# Recognising a mixed basic and nonpolar surface on a YbaK-domain protein

Nonpolar side chains gain from being buried, whereas charged ones give up their water reluctantly unless they find a partner. This site sets the two side by side, with phenylalanines lying among lysines and arginines, so a binder has to cover one kind of group without stranding the other. The target is a YbaK/aminoacyl-tRNA synthetase-associated domain-containing protein from Pseudomonadota, and the binder is a helical miniprotein of 73 residues.

Target sequence: MAADVFDQLVALLNDAKAKFRVIEHEAEGRSEAISAIRGNRPDQAAKAMVLDVRGGGAGKRHVLAILPGNRKLDFTAVANLFEARKCGFASPDTAQELTGCVMGSVPPFSLNPALAIVVEEDLLGNDTLFFNAGRLDRSMELDTKDWLAVARPRIAKIAA

Starting binder sequence: QQEPTDENRELARREIREELKPFVPPERQEVLVRELMPVFVRNVRRKGKPYTENYIEEEAANAVAKYLEKKLN

Backbone model:
Amino acid sequence: MAADVFDQLVALLNDAKAKFRVIEHEAEGRSEAISAIRGNRPDQAAKAMVLDVRGGGAGKRHVLAILPGNRKLDFTAVANLFEARKCGFASPDTAQELTGCVMGSVPPFSLNPALAIVVEEDLLGNDTLFFNAGRLDRSMELDTKDWLAVARPRIAKIAA
Amino acid sequence: QQEPTDENRELARREIREELKPFVPPERQEVLVRELMPVFVRNVRRKGKPYTENYIEEEAANAVAKYLEKKLN
């Protein structure tokens, strides 16, 4: 049995000598509610959403979009970034297959080479980021520079 | 000044229906198509671009994606 996503993240971050801490809490996956439970500002939350980009020269691709928890996606901007005709959410089944996570627990890391990763540049103004770490009852606070070094996302303007 | 034609609207309805399928049970799909069509019309009217099939399909998909984003948050 493969290690669960939370255990994989802990191992990955320890191997990178990243500055992080684990936060245990009651199960919660909704962005504003979990920020209140964790005690962080909503704009410190790294909200991860699994998207489909389709059409044009890109064909069909999957993208993990990361943005501040209090922001909404600009779906046209994401489509343009990937030279696609349109952008929407991946189905729940596809998202779970790609990430190994239930909705609300997807961390801001792509552990699957089929899943491209992009971050809204405004998130990078935070010293640390907060996110659910592969479980609805486990979160992390992680140094932003360490997150960038480990996750290596494409940086763009994808928030509305 | 240009309004979407009946053909533009029919294409948009088909696209909205297709985008909703993985997320919405069949009995709810037509209600949501009706609810999202005014959103689609408002958006294409505001942007004022020519009504190509690609533009219609893109804006229909955007209407569904924004609806789903509100449901997921």
């Amino acid at each position: 049995m493969a290690a669960d996503v939370f255990d994989q993240l802990v191992a990955l971050l320890n191997d990178a000598k990243a500055k992080f801490r684990v936060i245990e809490h009651e199960a919660e996956g909704r962005s504003e509610a979990i920020s209140a439970i964790r005690g962080n500002r909503p704009d410190q939350a790294a909200k991860a959403m699994v998207l489909d980009v389709r059409g044009g020269g890109a064909g069909k691709r999957h993208v993990l979009a990361i943005l501040p928890g209090n922001r909404k996606l600009d779906f046209t901007a994401v489509a343009n970034l990937f030279e696609a005709r349109k952008c929407g959410f991946a189905s729940p089944d596809t998202a779970q297959e790609l990430t190994g996570c239930v909705m609300g627990s997807v961390p801001p890391f792509s552990l699957n080479p089929a899943l491209a990763i992009v971050v809204e540049e405004d998130l990078l103004g935070n010293d640390t980021l907060f996110f659910n770490a592969g479980r609805l009852d486990r979160s992390m606070e992680l140094d932003t520079k360490d997150w960038l070094a480990v996750a290596r996302p494409r940086i763009a303007k994808i928030a509305a | 000044q240009q309004e979407p034609t009946d053909e533009n609207r029919e294409l948009a309805r088909r696209e909205i229906r297709e985008e909703l399928k993985p997320f919405v049970p069949p009995e709810r799909q037509e209600v949501l198509v009706r609810e999202l069509m005014p959103v689609f019309v408002r958006n294409v009217r505001r942007k004022g671009k020519p009504y190509t099939e690609n533009y219609i399909e893109e804006e229909a998909a955007n209407a569904v994606a924004k609806y789903l984003e509100k449901k997921l948050n």

At the outset, binder helix 1 offers glutamates to target Arg54 and Lys86, and the following loop lays Phe23 against target residues 89 to 92. Helix 3 runs past target Arg85, Lys86, Phe75 and Phe89. All structures and binding outcomes here come from predictions of the interface, not from measurement. Each mutant is compared with the parent sequence, meaning the best design up to that point, and every change is in the binder.

## Mutant 1

p.Phe23Val + p.Asn54Gln + p.Asn62Leu is a far poorer predicted binder. In the parent sequence, Phe23 covers target Phe89, Ala90, Ser91 and Pro92, Asn54 rests against target Arg85, and Asn62 hydrogen-bonds to target Thr76. Valine offers less surface than the ring, and leucine cannot make that hydrogen bond. Either loss could matter, but the mutant cannot be placed reliably on the target.

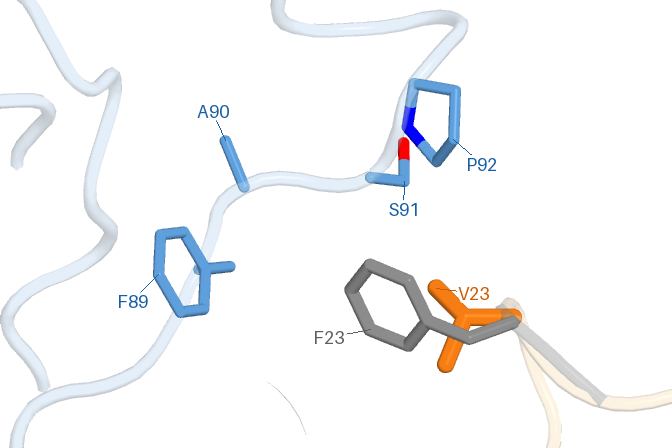
p.Phe23Val, overlaid on the earlier pose beside target Phe89 to Pro92, with the old side chain gray, the new one orange and target residues blue. Dashes in these pictures mark polar contacts in a single prediction; the description keeps to bonds found in a majority of the models.

## Mutant 2

p.Glu57Asn + p.Glu69Ile + p.Leu72Lys is predicted to impair binding severely, leaving no dependable pose. The changes remove the charge that pairs Glu57 with target Arg85 and the carboxylate of Glu69, a residue hydrogen-bonded to the backbone of target Leu73. They also put a charge where Leu72 meets target Phe89. Each is a plausible cost.

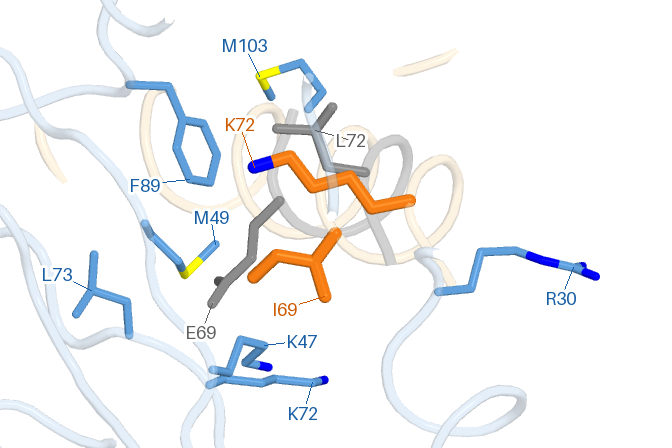
p.Glu69Ile and p.Leu72Lys near target Lys47, Leu73 and Phe89.

## Mutant 3

With p.Arg34Glu + p.Asn73Phe, the modelled interface improves. The terminal Asn73 only grazes target Arg30, whereas Phe73 settles against target Met49, Phe89 and Met103. Flexible methionines mould well around aromatic rings, so this added burial is the likely cause. Position 34, in helix 2, makes no lasting target contact in either form. This mutant becomes the parent sequence.

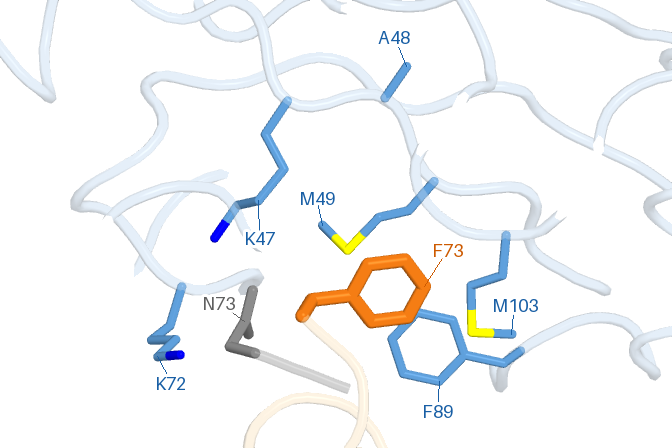
p.Asn73Phe among target Met49, Phe89 and Met103.

## Mutant 4

p.Leu11Ile + p.Glu19Asp + p.Lys66Met ranks better, and all three changes are carried forward. Position 11 stays off the interface. Asp19 keeps the salt bridge to target Arg54 but gives up target Lys86, and Met66 replaces lysine against target Phe75 with an uncharged chain. Binder Ala65 now reaches target Phe89, while Glu69 gains target Met49 and a salt bridge to Lys47. Helix 3 may simply sit more snugly.

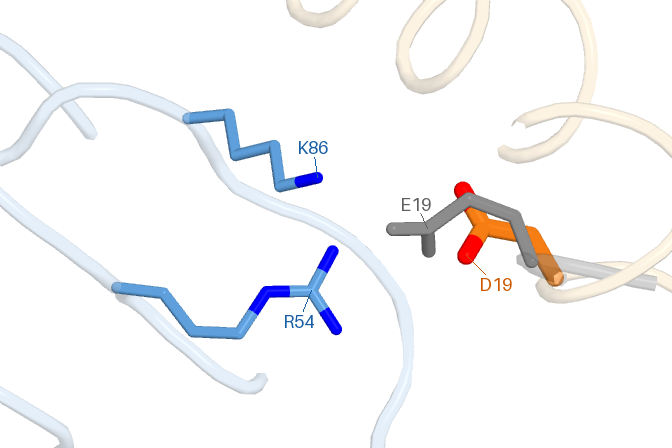
p.Glu19Asp with target Arg54 and Lys86.

## Mutant 5

p.Pro22His + p.Asn62Lys leaves predicted binding essentially unchanged, and the parent sequence stays. Histidine lies against target Ser91 as proline does, and lysine preserves the hydrogen bond to target Thr76. Binder Glu58 gains a salt bridge to target Arg85, perhaps offsetting the loss of the contacts that Ala65 and Glu69 acquired in mutant 4.

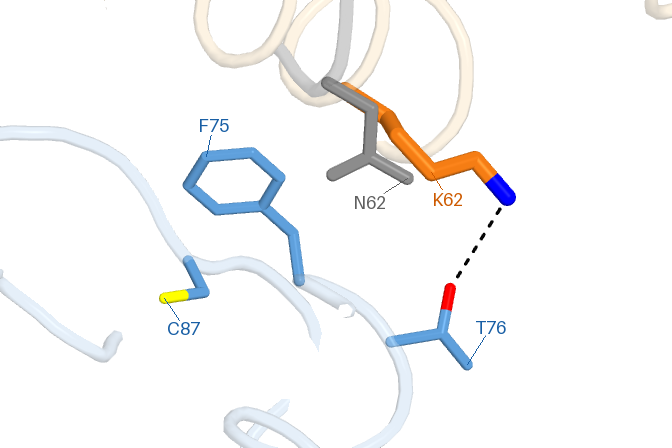
p.Asn62Lys beside target Phe75 and Thr76.

## Mutant 6

The predicted effect of p.Glu69Asp + p.Phe73Tyr is strongly negative. Asp69 still bonds to the backbone of target Leu73 but loses target Lys47 and Met49, suggesting that a chain one methylene shorter cannot reach them. Tyr73 keeps the ring's nonpolar partners, though the backbone hydrogen bond that Phe73 makes to target Ser31 disappears. Binder Met66 also leaves target Phe75.

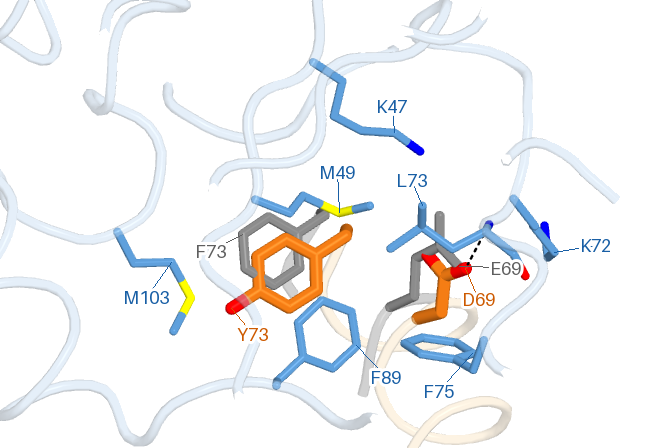
p.Glu69Asp and p.Phe73Tyr with target Lys47, Met49, Leu73 and Phe89.

## Mutant 7

p.Pro22Lys + p.Glu59Pro + p.Leu68Ala ranks worse. Lys22 finds target Asp52 and the backbone of Phe89, but also approaches the like charge of target Arg54. Ala68 offers target Phe89 less surface than leucine, and proline at the peripheral position 59 may strain helix 3. The new polar contacts apparently fail to compensate, and the salt bridge from binder Glu69 to target Lys47 is lost.

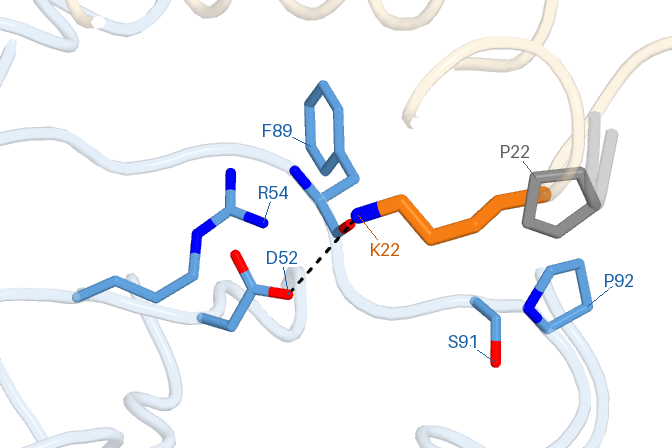
p.Pro22Lys near target Asp52, Arg54 and Phe89.

## Mutant 8

p.Ala65Glu + p.Leu68Phe + p.Leu72Thr makes a much poorer predicted binder, with no trustworthy pose. In the parent sequence, Ala65 fits against target Phe75 and Phe89, Leu68 against target Phe89, and Leu72 against target Met103. A carboxylate between aromatic rings would be costly to bury, although crowding by Phe68 or the smaller, more polar Thr72 could also contribute.

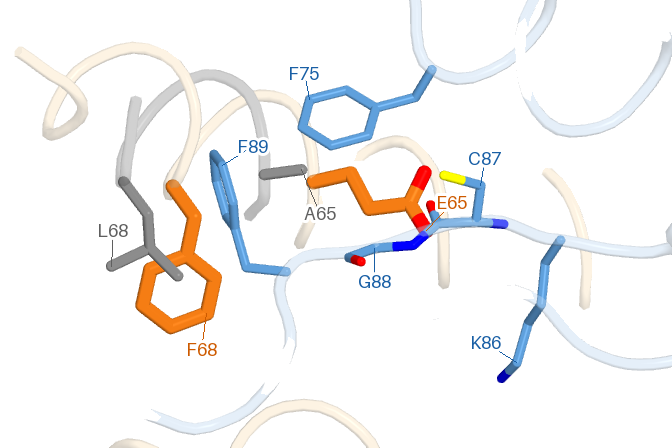
p.Ala65Glu and p.Leu68Phe facing target Phe75 and Phe89.

## Mutant 9

p.Phe23Leu + p.Asn62Asp + p.Leu68Asn ranks far worse. Binder Phe23 and Leu68 both cover target Phe89, and here one shrinks while the other turns polar. Asp62 also lacks the amide with which asparagine can donate a hydrogen bond to target Thr76. Uncovering the aromatic patch is a reasonable explanation, but the pose is too uncertain to confirm it.

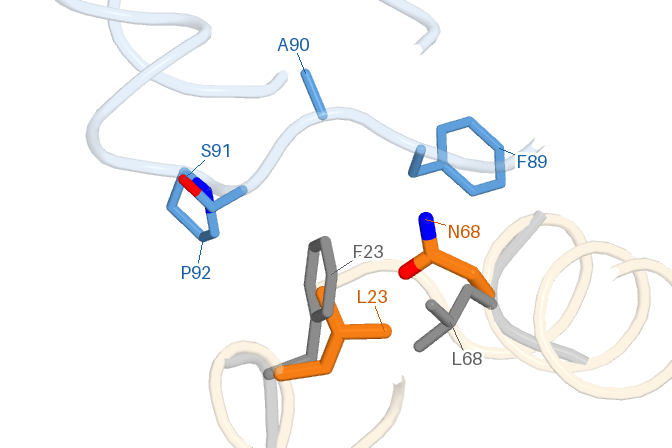
p.Phe23Leu and p.Leu68Asn, overlaid on the earlier pose beside target Phe89 to Pro92.

## Mutant 10

p.Phe40Val + p.Val64Ala + p.Lys70Ala is predicted to improve binding and becomes the parent sequence. Positions 40 and 64 have no steady target partner, and position 70 only brushes target Lys72, where alanine may relieve some repulsion. Binder Glu58 now pairs with target Arg85 and Glu57 leans on target Lys86, while Asn62 loses its bond to target Thr76 and Ala65 leaves target Phe89. The effect seems indirect, and the contacts do not identify its source.

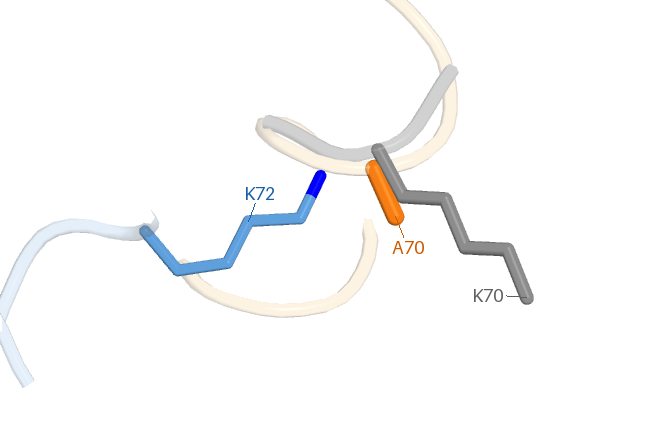
p.Lys70Ala beside target Lys72.

## Mutant 11

With p.Pro22Leu + p.Phe23Val + p.Ala70Asp, the modelled interface deteriorates sharply. Leu22 still meets target Ser91, and Asp70 gains a salt bridge to target Lys72 and a backbone hydrogen bond with target Arg30. Val23, however, keeps only target Pro92, releasing Phe89 and Ser91. Polar gains at the edge appear unable to replace the ring's packing.

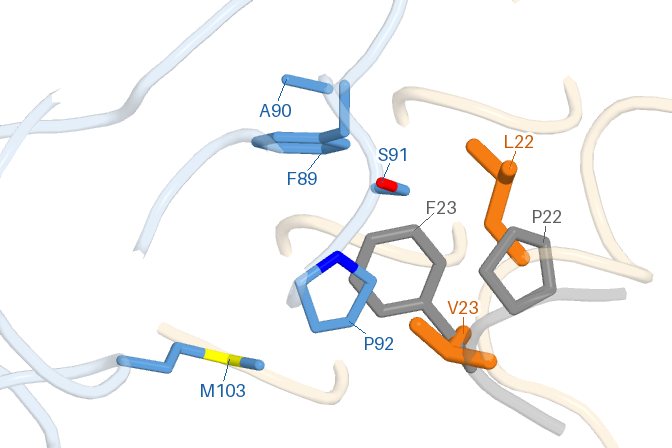
p.Phe23Val and p.Pro22Leu against target Phe89, Ser91 and Pro92.

## Mutant 12

p.Phe23Leu + p.Asn62Lys + p.Met66Asp has a large negative predicted effect. Leu23 retains target Phe89 and Pro92 but not Ser91, Lys62 has no stable partner, and Asp66 abandons target Phe75. Binder Glu15 and Asp19 both lose target Arg54, though Asp19 picks up Lys86. Weaker packing at both phenylalanines may let the binder shift.

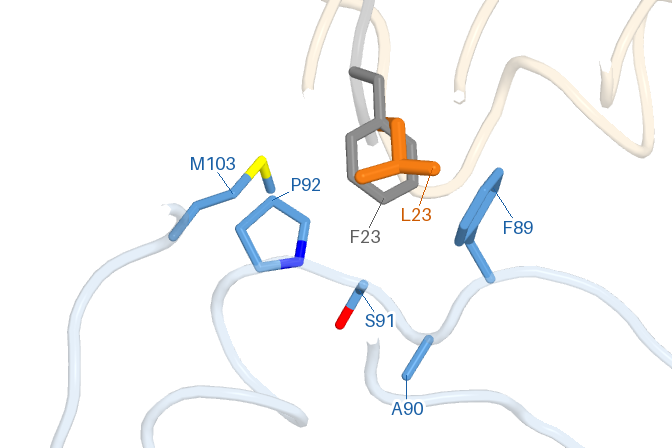
p.Phe23Leu with target Phe89, Ser91 and Pro92.

## Mutant 13

p.Asn54Arg + p.Met66Lys + p.Lys71Leu ranks about level with the parent sequence, which is retained. The binder's new Arg54 lies near the like charge of target Arg85, and Leu71 gives up a glancing contact with target Arg30. Lys66 still lies on target Phe75, presumably through its methylene chain, so methionine seems dispensable. Binder Glu69 loses target Lys47 and Phe73 gains it, with no evident net cost.

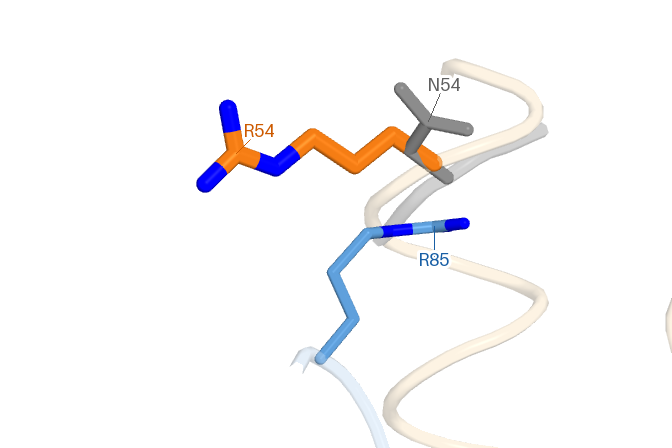
p.Asn54Arg next to target Arg85.

## Mutant 14

Predicted binding is greatly impaired by p.Ala61Gln + p.Asn62Asp + p.Lys71Trp. Gln61 adds a hydrogen bond to target Lys86, Asp62 makes no persistent contact, and Trp71 only skims target Arg30. Meanwhile binder Glu15 loses target Arg54 and Lys86, and Asp19 loses target Arg54. The bulkier residue at 61 may be displacing the salt bridges of helix 1.

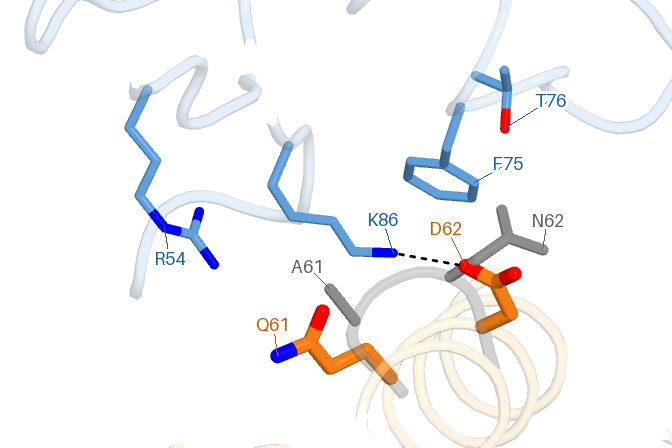
p.Ala61Gln and p.Asn62Asp with target Arg54, Thr76 and Lys86.

## Mutant 15

p.Pro22Phe + p.Asn54Asp + p.Ala65Leu ranks much worse. Phe22 keeps target Ser91, but Asp54 fails to engage target Arg85 despite its opposite charge. Leu65 extends from target Phe75 to Gly88 and Phe89, yet binder Glu15 and Asp19 lose target Arg54, and Phe23 loses target Ser91. The added bulk at 65 or 22 may wedge the surfaces apart.

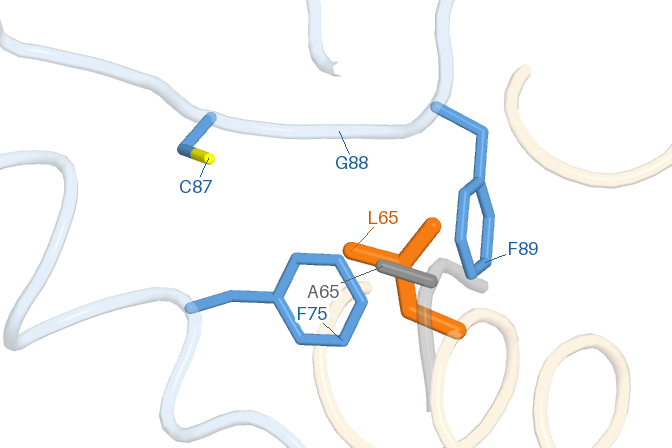
p.Ala65Leu against target Phe75, Gly88 and Phe89.

## Mutant 16

p.Glu15Arg + p.Phe23Val + p.Glu69Leu is a markedly poorer predicted binder and has no reliable pose. Arg15 reverses a charge that faces target Arg54 and Lys86, and Val23 removes the loop's ring. Leu69 might mimic glutamate's packing on target Met49, Phe75 and Phe89, but its side chain cannot bond to target Lys47 or the Leu73 backbone. The three costs cannot be separated.

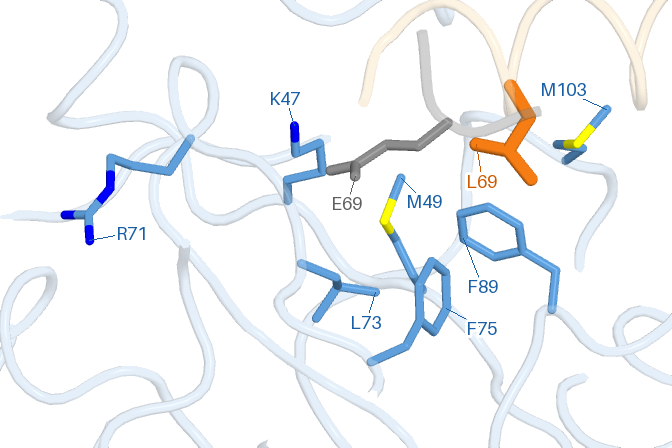
p.Glu69Leu among target Lys47, Met49, Leu73, Phe75 and Phe89.

## Mutant 17

The modelled interface deteriorates with p.Asn54Trp + p.Glu57Gln. Trp54 lies on target Arg85, as asparagine does. Glu57 forms salt bridges with target Arg85 and Lys86, whereas Gln57 manages only a hydrogen bond to Arg85, and binder Glu58 loses its salt bridge too. Since glutamine is nearly the same shape as glutamate, the missing charge is the likelier cause.

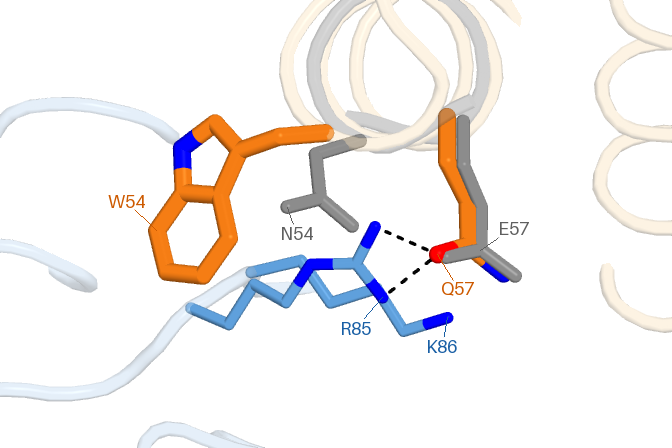
p.Glu57Gln and p.Asn54Trp beside target Arg85 and Lys86.

## Mutant 18

For p.Glu58Asp + p.Leu72Tyr + p.Phe73Tyr, the predicted effect is negative. Asp58 still pairs with target Arg85, Tyr72 still meets target Met103, and Tyr73 keeps the partners of phenylalanine. Binder Glu57 no longer rests on target Lys86, but the contacts explain little. Placing hydroxyl groups against a nonpolar patch may carry a desolvation cost.

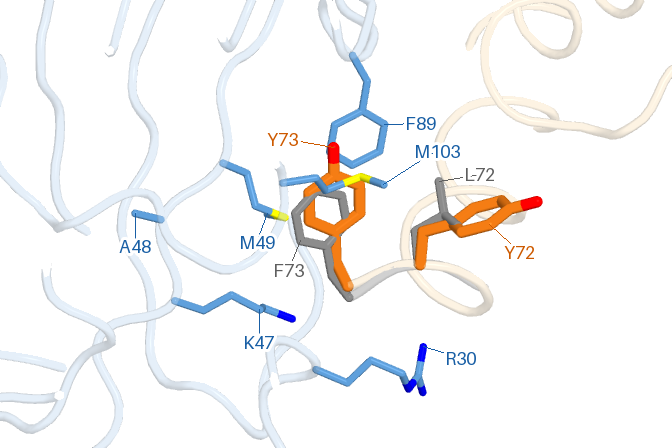
p.Phe73Tyr and p.Leu72Tyr near target Met49, Phe89 and Met103.

## What the target asks of a binder

The best design is mutant 10, which also carries the changes of mutants 3 and 4. It is a far better predicted binder than the starting sequence, and its interface is modelled with confidence.

Final binder sequence: QQEPTDENREIARREIREDLKPFVPPERQEVLVEELMPVVVRNVRRKGKPYTENYIEEEAANAAAMYLEAKLF

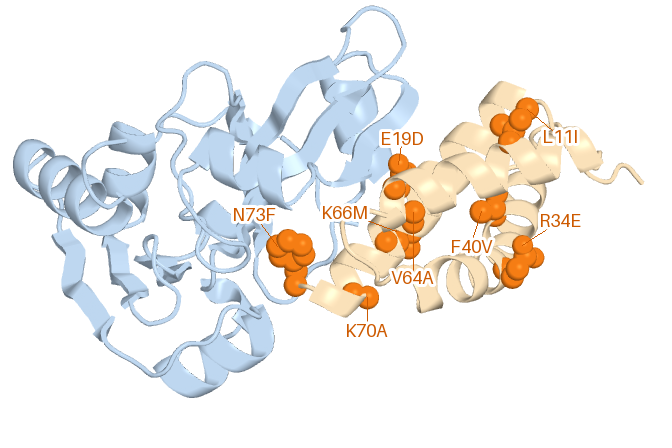
The final complex, with the target pale blue, the binder pale orange and side chains that differ from the start as orange spheres.

The predictions favor nonpolar cover for target Phe89 and its neighbours: phenylalanine at binder positions 23 and 73, leucine at 68 and 72, and a long chain such as methionine or lysine at 66, against target Phe75. Around this core they favor carboxylates, with binder Glu15 and Asp19 facing target Arg54 and Lys86, and Glu57 and Glu58 facing target Arg85. Binder Glu69 joins the two chemistries, lying along the nonpolar patch while reaching target Lys47 and the Leu73 backbone. Alanine suits the close approach at binder positions 61 and 65.

The predictions disfavor shrinking Phe23, shortening or neutralising Glu69, removing the charge at 57, enlarging either of those alanines, and putting polar groups on the nonpolar patch. Because the changes come in groups, these preferences are inferences, firmest at 23 and 69, where every mutant that alters the residue ranks far worse. An added contact is of little predicted value when it comes at the expense of those already in place.